# A minibinder on a Bacillota DNA repair methyltransferase

The surface covered by this binder was a long loop and the adjoining helices of methylated-DNA--protein-cysteine methyltransferase from Bacillota. It offered exposed backbone and greasy side chains, bordered by charged groups. All structures and binding effects here came from prediction, with no laboratory measurement behind them.

Target sequence: MINKKDNKDKVFYSIYDFPIGKIFIASTQRGVLALFLNHEKKFFSWLNQHFDKNNLYHLQEYNDYLADQLKEYFAGYRQSFEVNLDLRGTEFQKKVWRELQKIPYGKTVTYKELALKVGGANYARAVGGANNKNPISIIIPCHRVIGSDGSLIGYAPGLTIKARLLQLEQYGQTLFNLNFQSQK

Starting binder, 72 residues: MRRRYREYSPAELEARARRVDALREAGRHEEAFRLYRREFFGGSDEEAFRAYLDAFGDEIGADTLEALRRSF

Here is the predicted structure of the unmutated complex.
């Protein structure tokens, strides 16, 4: 767990409206720290657990470069992100999140397959927990992990968003992203 | 009857996911879990419950969580 008392980094956060819902982004000078979908209370609770509230700054333009990449992603033009990450978590969580980043756009893996990559099949439950604690949704693609039977299993931002992200990546611009194209 | 998410059309998958999310967001977690279990999970009740808690447990009050645990 990150020790809040020892963390003096300035955190710059921004809030963006997308047709999928509100996206909350926080960054430090080292990179993107958090990206939360729709859950304002969870986003600020997470920030307050990890940082002194006096070091949290609402600076809307700070994350515009990532919001622009997200617009391209939701329009179906972008499959990967060009950003630095400031990844905060346990060593096991970071190991899981780094393996998640290797899952290609439009592909899925099972929780069992992911567990094998981080330590063995007996880690599937712990991997599920780490997956759901992912602080940087979409960019760390935990939505690409599914059950062995193809079931959604879970997704902390919600099952609707997971279904939409998987459909966007599977079908491109035809079933999900048409509304975003009109906003370019 | 359990159905895998890949057996649904994209519209059906989203509609079913929305029903679970709506119940969950209203705080109706027993109903949300029962629907989630039926629509999206092929494993045991215990495995389904654990998966549900991993994803959404932070949203559930302690008394409600204990009541849900007794259901299994």
């Amino acid at each position: 767990m990150i020790n809040k008392k020892d963390n003096k980094d300035k955190v710059f956060y921004s809030i963006y409206d997308f047709p999928i819902g509100k996206i909350f982004i926080a960054s430090t000078q080292r990179g993107v720290l958090a990206l939360f979908l729709n859950h304002e209370k969870k986003f600020f609770s997470w920030l307050n657990q990890h940082f002194d509230k006096n070091n949290l700054y609402h600076l809307q333009e700070y994350n515009d470069y990532l919001a622009d990449q997200l617009k391209e992603y939701f329009a179906g033009y972008r499959q990967s992100f060009e950003v630095n990450l400031d990844l905060r978590g346990t060593e096991f969580q970071k190991k899981v999140w780094r393996e998640l980043q290797k899952i290609p756009y439009g592909k899925t893996v099972t929780y069992k397959e992911l567990a094998l990559k981080v330590g063995g099949a007996n880690y599937a439950r712990a991997v599920g927990g780490a997956n759901n604690k992912n602080p940087i949704s979409i960019i760390i693609p935990c939505h690409r992990v599914i059950g062995s039977d193809g079931s959604l299993i879970g997704y902390a931002p919600g099952l609707t968003i997971k279904a939409r992200l998987l459909q966007l990546e599977q079908y491109g611009q035809t079933l999900f992203n048409l509304n975003f194209q009109s906003q370019k | 009857m359990r159905r895998r998410y890949r057996e649904y059309s994209p519209a059906e998958l989203e509609a079913r996911a929305r029903r679970v999310d709506a119940l969950r967001e209203a705080g109706r977690h027993e109903e949300a879990f029962r629907l989630y279990r039926r629509e999206f999970f092929g494993g045991s009740d215990e495995e389904a419950f654990r998966a549900y808690l991993d994803a959404f447990g932070d949203e559930i009050g302690a008394d409600t969580l204990e009541a849900l645990r007794r259901s299994f």

Each design was built from and compared with the reference, meaning the best design up to that point. Throughout, mutated residues are the binder's, and the partners they touch are the target's.

## F56L + D58Q

Phe56, in the binder's third helix, rested on Tyr155, Gly158 and Leu159, while Asp58 had no stable partner. Computed binding went down sharply. The pose shifted, and Gln58 hydrogen-bonded to Lys133, but Leu56 made no lasting contact. The smaller leucine may have fallen short of the surface the ring had covered.

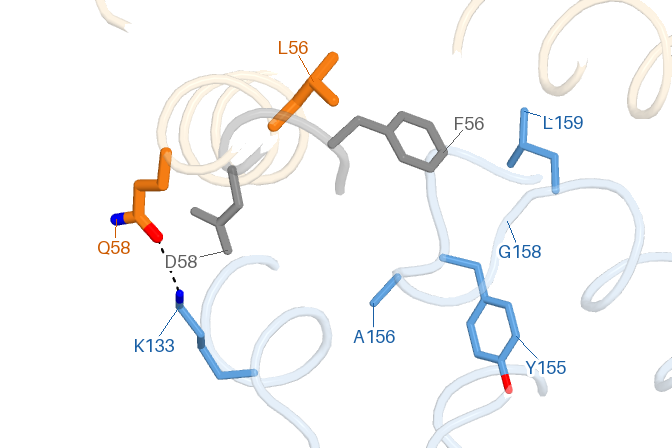
F56L + D58Q near Lys133, Tyr155 and Leu159, with old side chains gray, new ones orange and target residues blue. Dashes in these pictures mark polar contacts in a single prediction; only those that persist from model to model count as bonds in the text.

## D21E + E59P

Asp21, in the first helix, hydrogen-bonded to the backbone of Leu159 and Thr160, and Glu59 formed a salt bridge with Lys42. The design scored far below the reference. No reliable pose emerged. Glutamate may have overshot the backbone site, or proline may have disturbed the third helix.

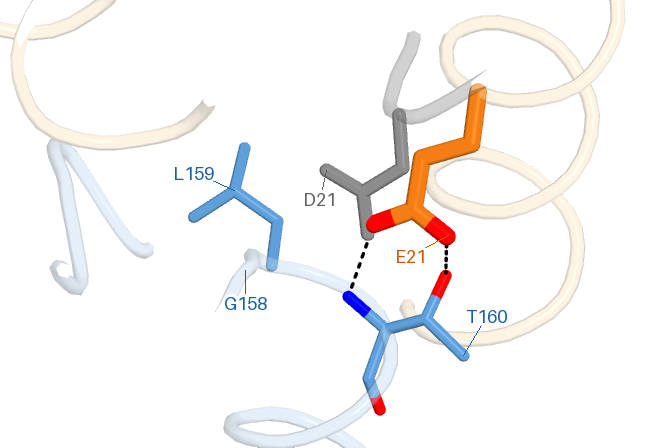
D21E beside Gly158, Leu159 and Thr160.

## Y5M + A17Y

Tyr5, in the opening loop, lay against Ile146, Gly150, Ser151, Leu152 and Leu166, and Ala17 touched Leu159. Predicted affinity decreased greatly. Met5 only grazed Gly150, while Tyr17 reached Leu152 and Leu159 in a shifted pose. The added bulk apparently did not replace the lost packing.

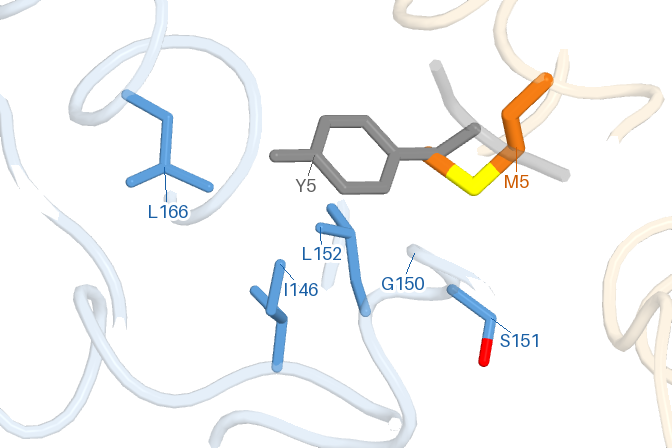
Y5M with Ile146, Gly150, Leu152 and Leu166.

## A17D + V20P + A55E + E59D

Ala17 and Val20 shared Leu159, Ala55 sat on Gly154, and Glu59 paired with Lys42. This design ranked much lower. In a different pose, Asp17 made the hydrogen bonds to Leu159 and Thr160, Glu55 took Lys42, and Pro20 and Asp59 were left without steady partners. A proline inside the first helix may have contributed.

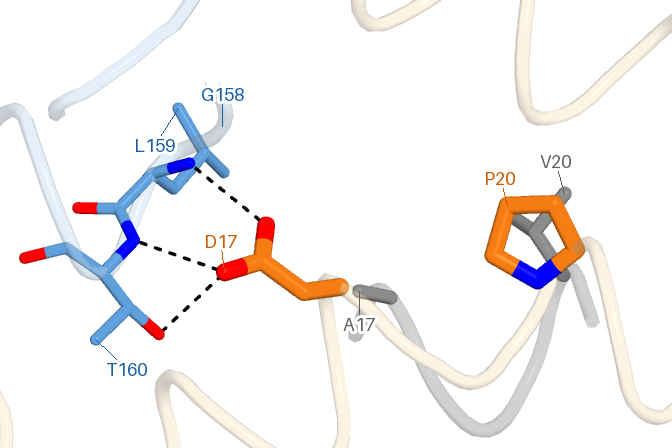
A17D + V20P near Gly158, Leu159 and Thr160.

## Y5F + P10R + Y36Q + D58N

Tyr5 covered the target's loop, Pro10 met Gln167 and Tyr171, and Asp58 was free. Tyr36, in the second helix, touched Leu159 and hydrogen-bonded to the Ile153 backbone. The result was far inferior by the score, with no dependable placement. Losing the Tyr36 ring was one plausible cause among several.

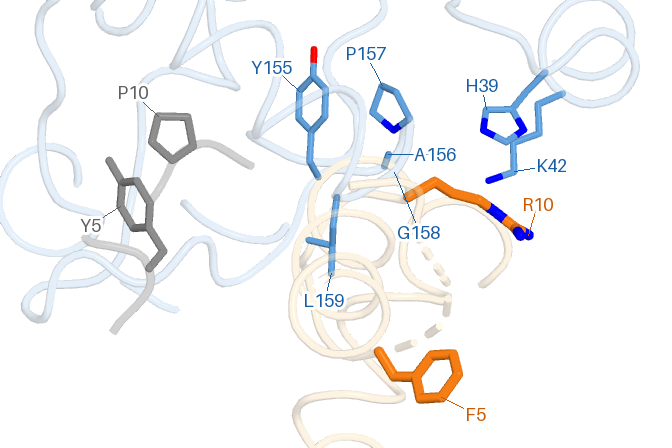
Y5F + P10R in an overlay that includes Lys42, Tyr155 and Leu159.

## Y5K + P10V

Tyr5 packed around Leu152, and Pro10 lay on Gln167 and Tyr171 at the start of the first helix. Computed binding went down a long way. Lys5 found no steady partner, and Val10 kept only Gln167. A charged, flexible chain probably suited this largely nonpolar patch poorly.

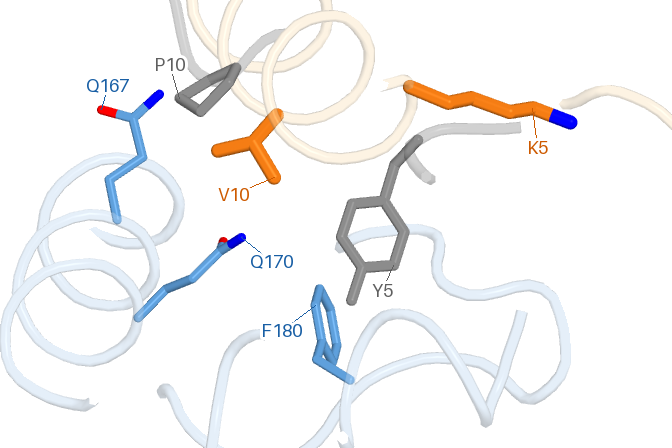
Y5K + P10V with Gln167, Gln170 and Phe180.

## R18L + D21Y

Arg18 touched Thr160, close to the like-charged Arg164, and Asp21 bonded to the backbone nearby. There was a large decrease in predicted affinity. The binder could not be placed with confidence. Any relief of repulsion was probably outweighed by losing the carboxylate, which suits backbone NH groups at the start of a target helix.

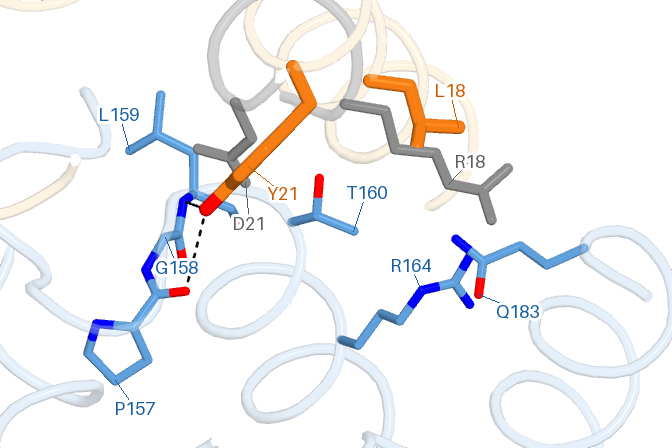
R18L + D21Y around Leu159, Thr160 and Arg164.

## L13G + A17S + D21V + D54G

Leu13 contacted Leu152 and Ala163, Ala17 and Asp21 met Leu159, and Asp54 brushed Gly128, Gly129 and Asn132. The design ranked far lower and had no trustworthy pose. Valine could not supply the aspartate's hydrogen bonds, and the glycines may have loosened the helices.

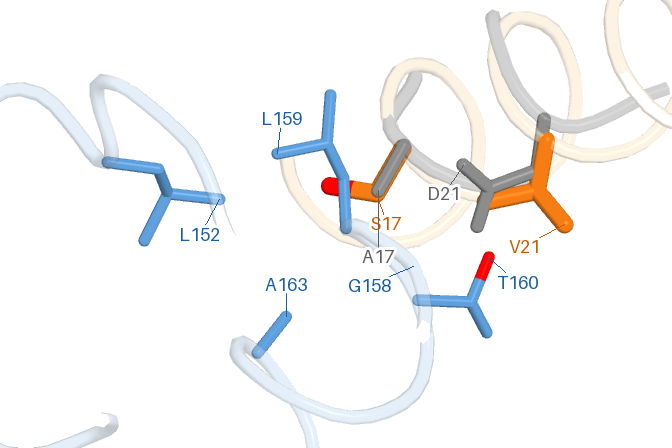
A17S + D21V overlaid near Leu152, Leu159 and Thr160.

## L13V + R50K

Leu13 spanned Leu152 and Ala163, while Arg50, in the third helix, lay against Arg125. Predicted affinity increased, and this design became the reference. Val13 kept Leu152, and Lys50 stayed beside Arg125. The binder's Glu14 gained a hydrogen bond to Gln167, and its Asp54 a salt bridge to Arg125, although Tyr5 lost Ile146 and Leu166. Smaller side chains may have let their neighbors settle, but neither mutation was tested alone.

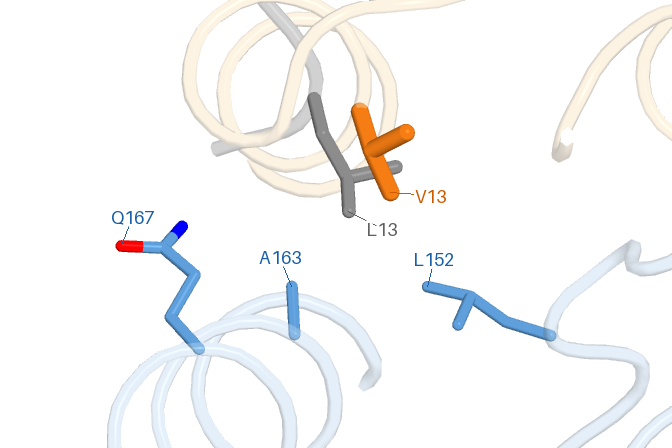
L13V with Leu152, Ala163 and Gln167.

## Y36V + E39S + F41H + D54Y

Tyr36 held Ile153 and Leu159, Glu39 skimmed Ser151, Phe41 met Asp149, and Asp54 paired with Arg125. This combination scored far below the new reference. Its pose was uncertain. Valine lacked the reach and hydroxyl of Tyr36, which may have mattered alongside the loss of the acid at 54.

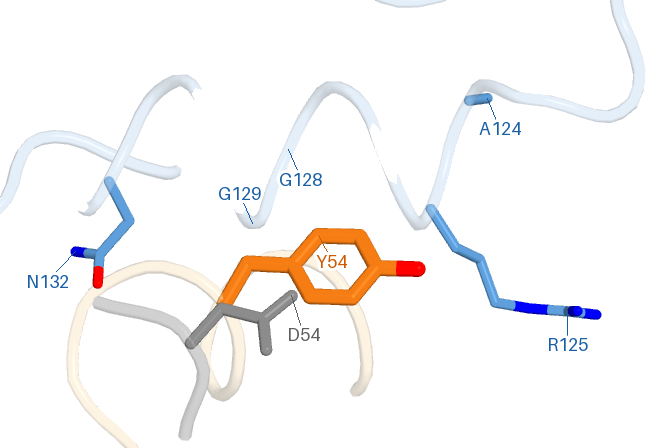
D54Y near Arg125, Gly128 and Asn132.

## Y36R + F56R

Tyr36 and Phe56 both packed against Leu159 from separate helices. Computed binding went down steeply, and no convincing complex formed. Placing positive charges around an exposed leucine likely spoiled its nonpolar cover.

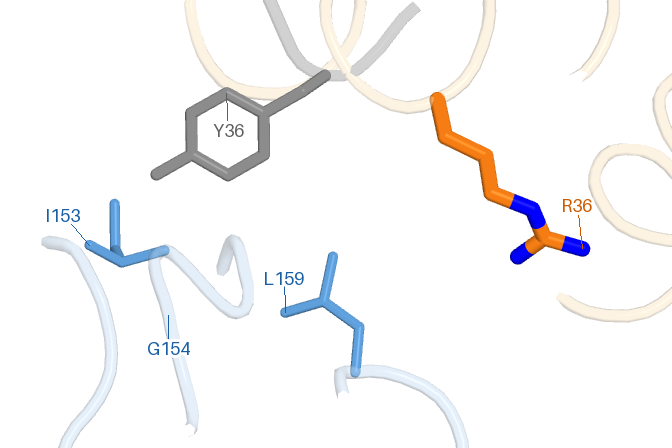
Y36R overlaid near Ile153, Gly154 and Leu159.

## M1F + R4Y + F40G + F41M

Met1 and Arg4 had no steady partners. In the loop after the second helix, Phe40 touched Ile153 and Phe41 bonded through its backbone to Asp149. The design was superior by the score and became the reference. Phe1 stayed free, Tyr4 packed on Asp149, and Gly40 made only glancing contact. Met41 reached Leu159 and formed a backbone-to-backbone hydrogen bond with Ile153, while the binder's Asp54 lost its salt bridge. Glycine may have let the loop refit, though credit belonged to the whole set.

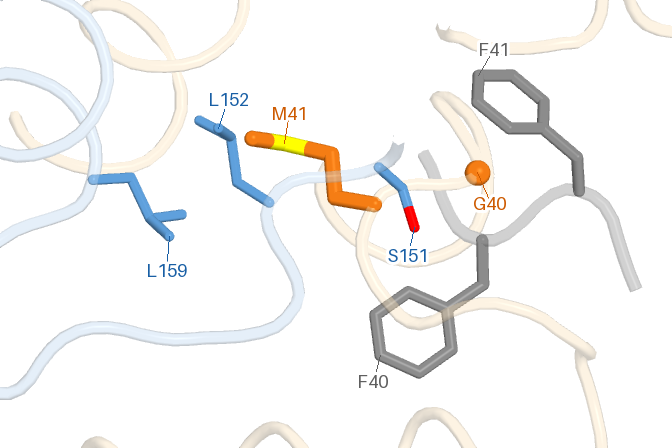
F40G + F41M beside Ser151, Leu152 and Leu159.

## R6L + R18M + M41L + A55Y

Arg6 hydrogen-bonded to Ser148 and Asp149, Arg18 touched Thr160, Met41 met Ile153 and Leu159, and Ala55 sat on Gly154. The design ranked about level, so the reference stayed. Tyr55 hydrogen-bonded to Tyr111 and Gly128 and packed broadly around Gly154. Met18 kept Thr160 and Leu41 kept the Ile153 bond, but Leu6 lost contact. Gains and losses may have canceled.

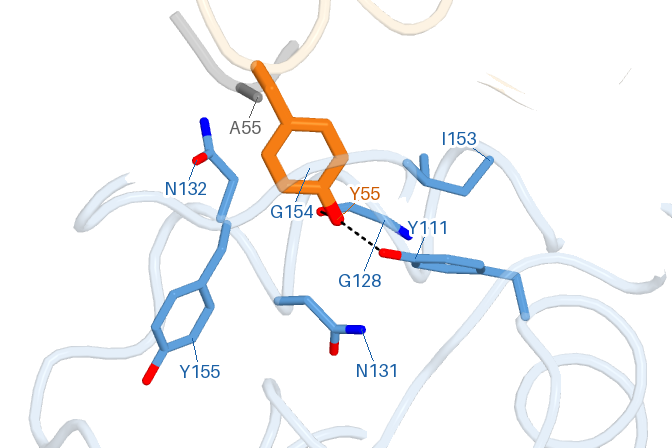
A55Y among Tyr111, Gly128, Asn132 and Gly154.

## Y5F + E14W

Tyr5 packed on Gly150 and Ser151 and shared a backbone hydrogen bond with Asp149. Glu14 formed a salt bridge with Arg164 and a hydrogen bond with Gln167. Predicted affinity decreased markedly, with no credible pose. Tryptophan could not pair with the arginine's charge, though the missing Tyr5 hydroxyl might also have counted.

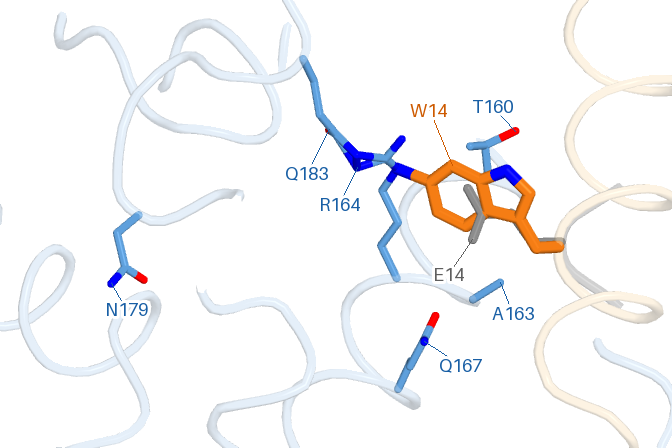
E14W near Ala163, Arg164 and Gln167.

## Y5H + P10I

Tyr5 lay along Asp149 to Ser151, and Pro10 rested on Gln167 and Tyr171. This design scored below the reference. Ile10 kept both partners, but His5 only brushed Gly150, and the binder's Tyr4 and Arg6 lost contacts with Asp149. The opening loop appeared to have slipped, despite new packing by Phe1.

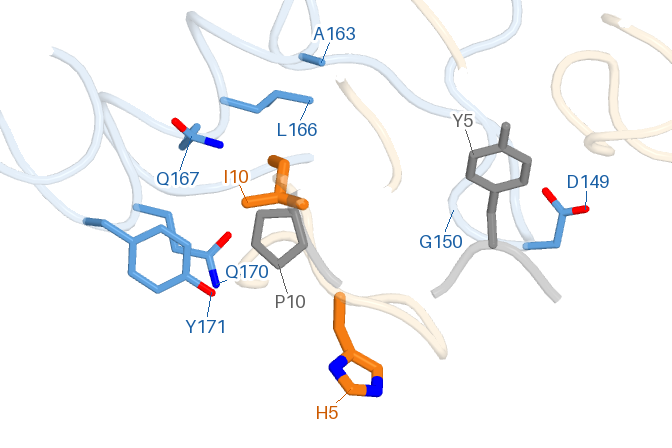
Y5H + P10I with Asp149, Gly150, Gln167 and Tyr171.

## Y5L + A55K

Tyr5 covered Gly150 and Ser151, and Ala55 faced Gly154. Computed binding went down heavily, leaving no reliable pose. Size at 55 was an unlikely explanation by itself, since tyrosine had fitted there. The lysine's charge or the loss of Tyr5 seemed more plausible.

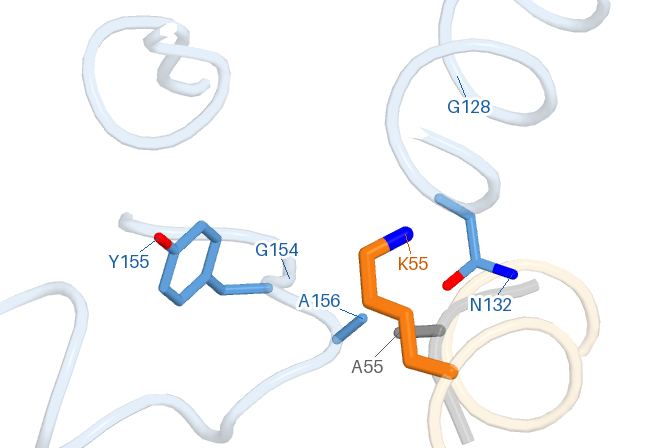
A55K near Asn132, Gly154 and Tyr155.

## What the predictions favored

The best design carried L13V + R50K and M1F + R4Y + F40G + F41M. It ranked far higher than the start, with a confidently predicted interface.

Final binder: FRRYYREYSPAEVEARARRVDALREAGRHEEAFRLYRREGMGGSDEEAFKAYLDAFGDEIGADTLEALRRSF

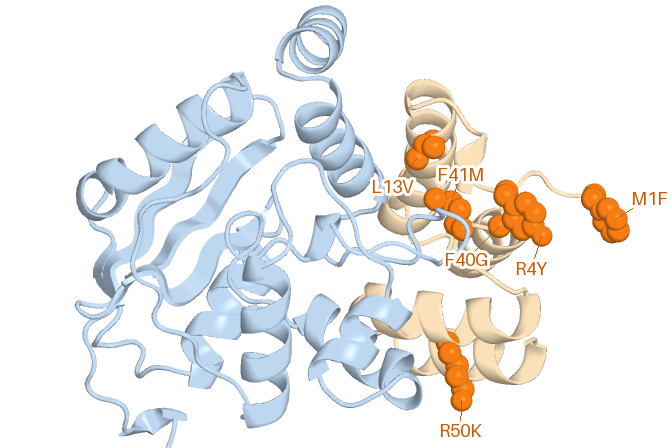
The final complex, with the target pale blue, the binder pale orange and side chains that differ from the start as orange spheres.

Because mutations always came in groups, preferences at single positions remained inferences. The predictions favored a nonpolar cover for the target's Leu159, built from the binder's Ala17, Val20, Tyr36, Met41 and Phe56, with Val13 on Leu152. They also favored hydrogen bonds to exposed target backbone: from a short acid at binder position 21, a tyrosine at 36, and the main chain at 5, 6 and 41. At the edges, Pro10 met the target's Tyr171, and acids at 14, 58 and 59 paired with its Arg164 and Lys42.

Every design that replaced the binder's Tyr5, Pro10, Ala17, Asp21, Tyr36 or Phe56 ranked lower, whereas positions 13, 40, 41 and 50 allowed change. The predictions argued against losing those anchors, introducing proline within helices, or putting charge into the nonpolar cover around the target's Leu159.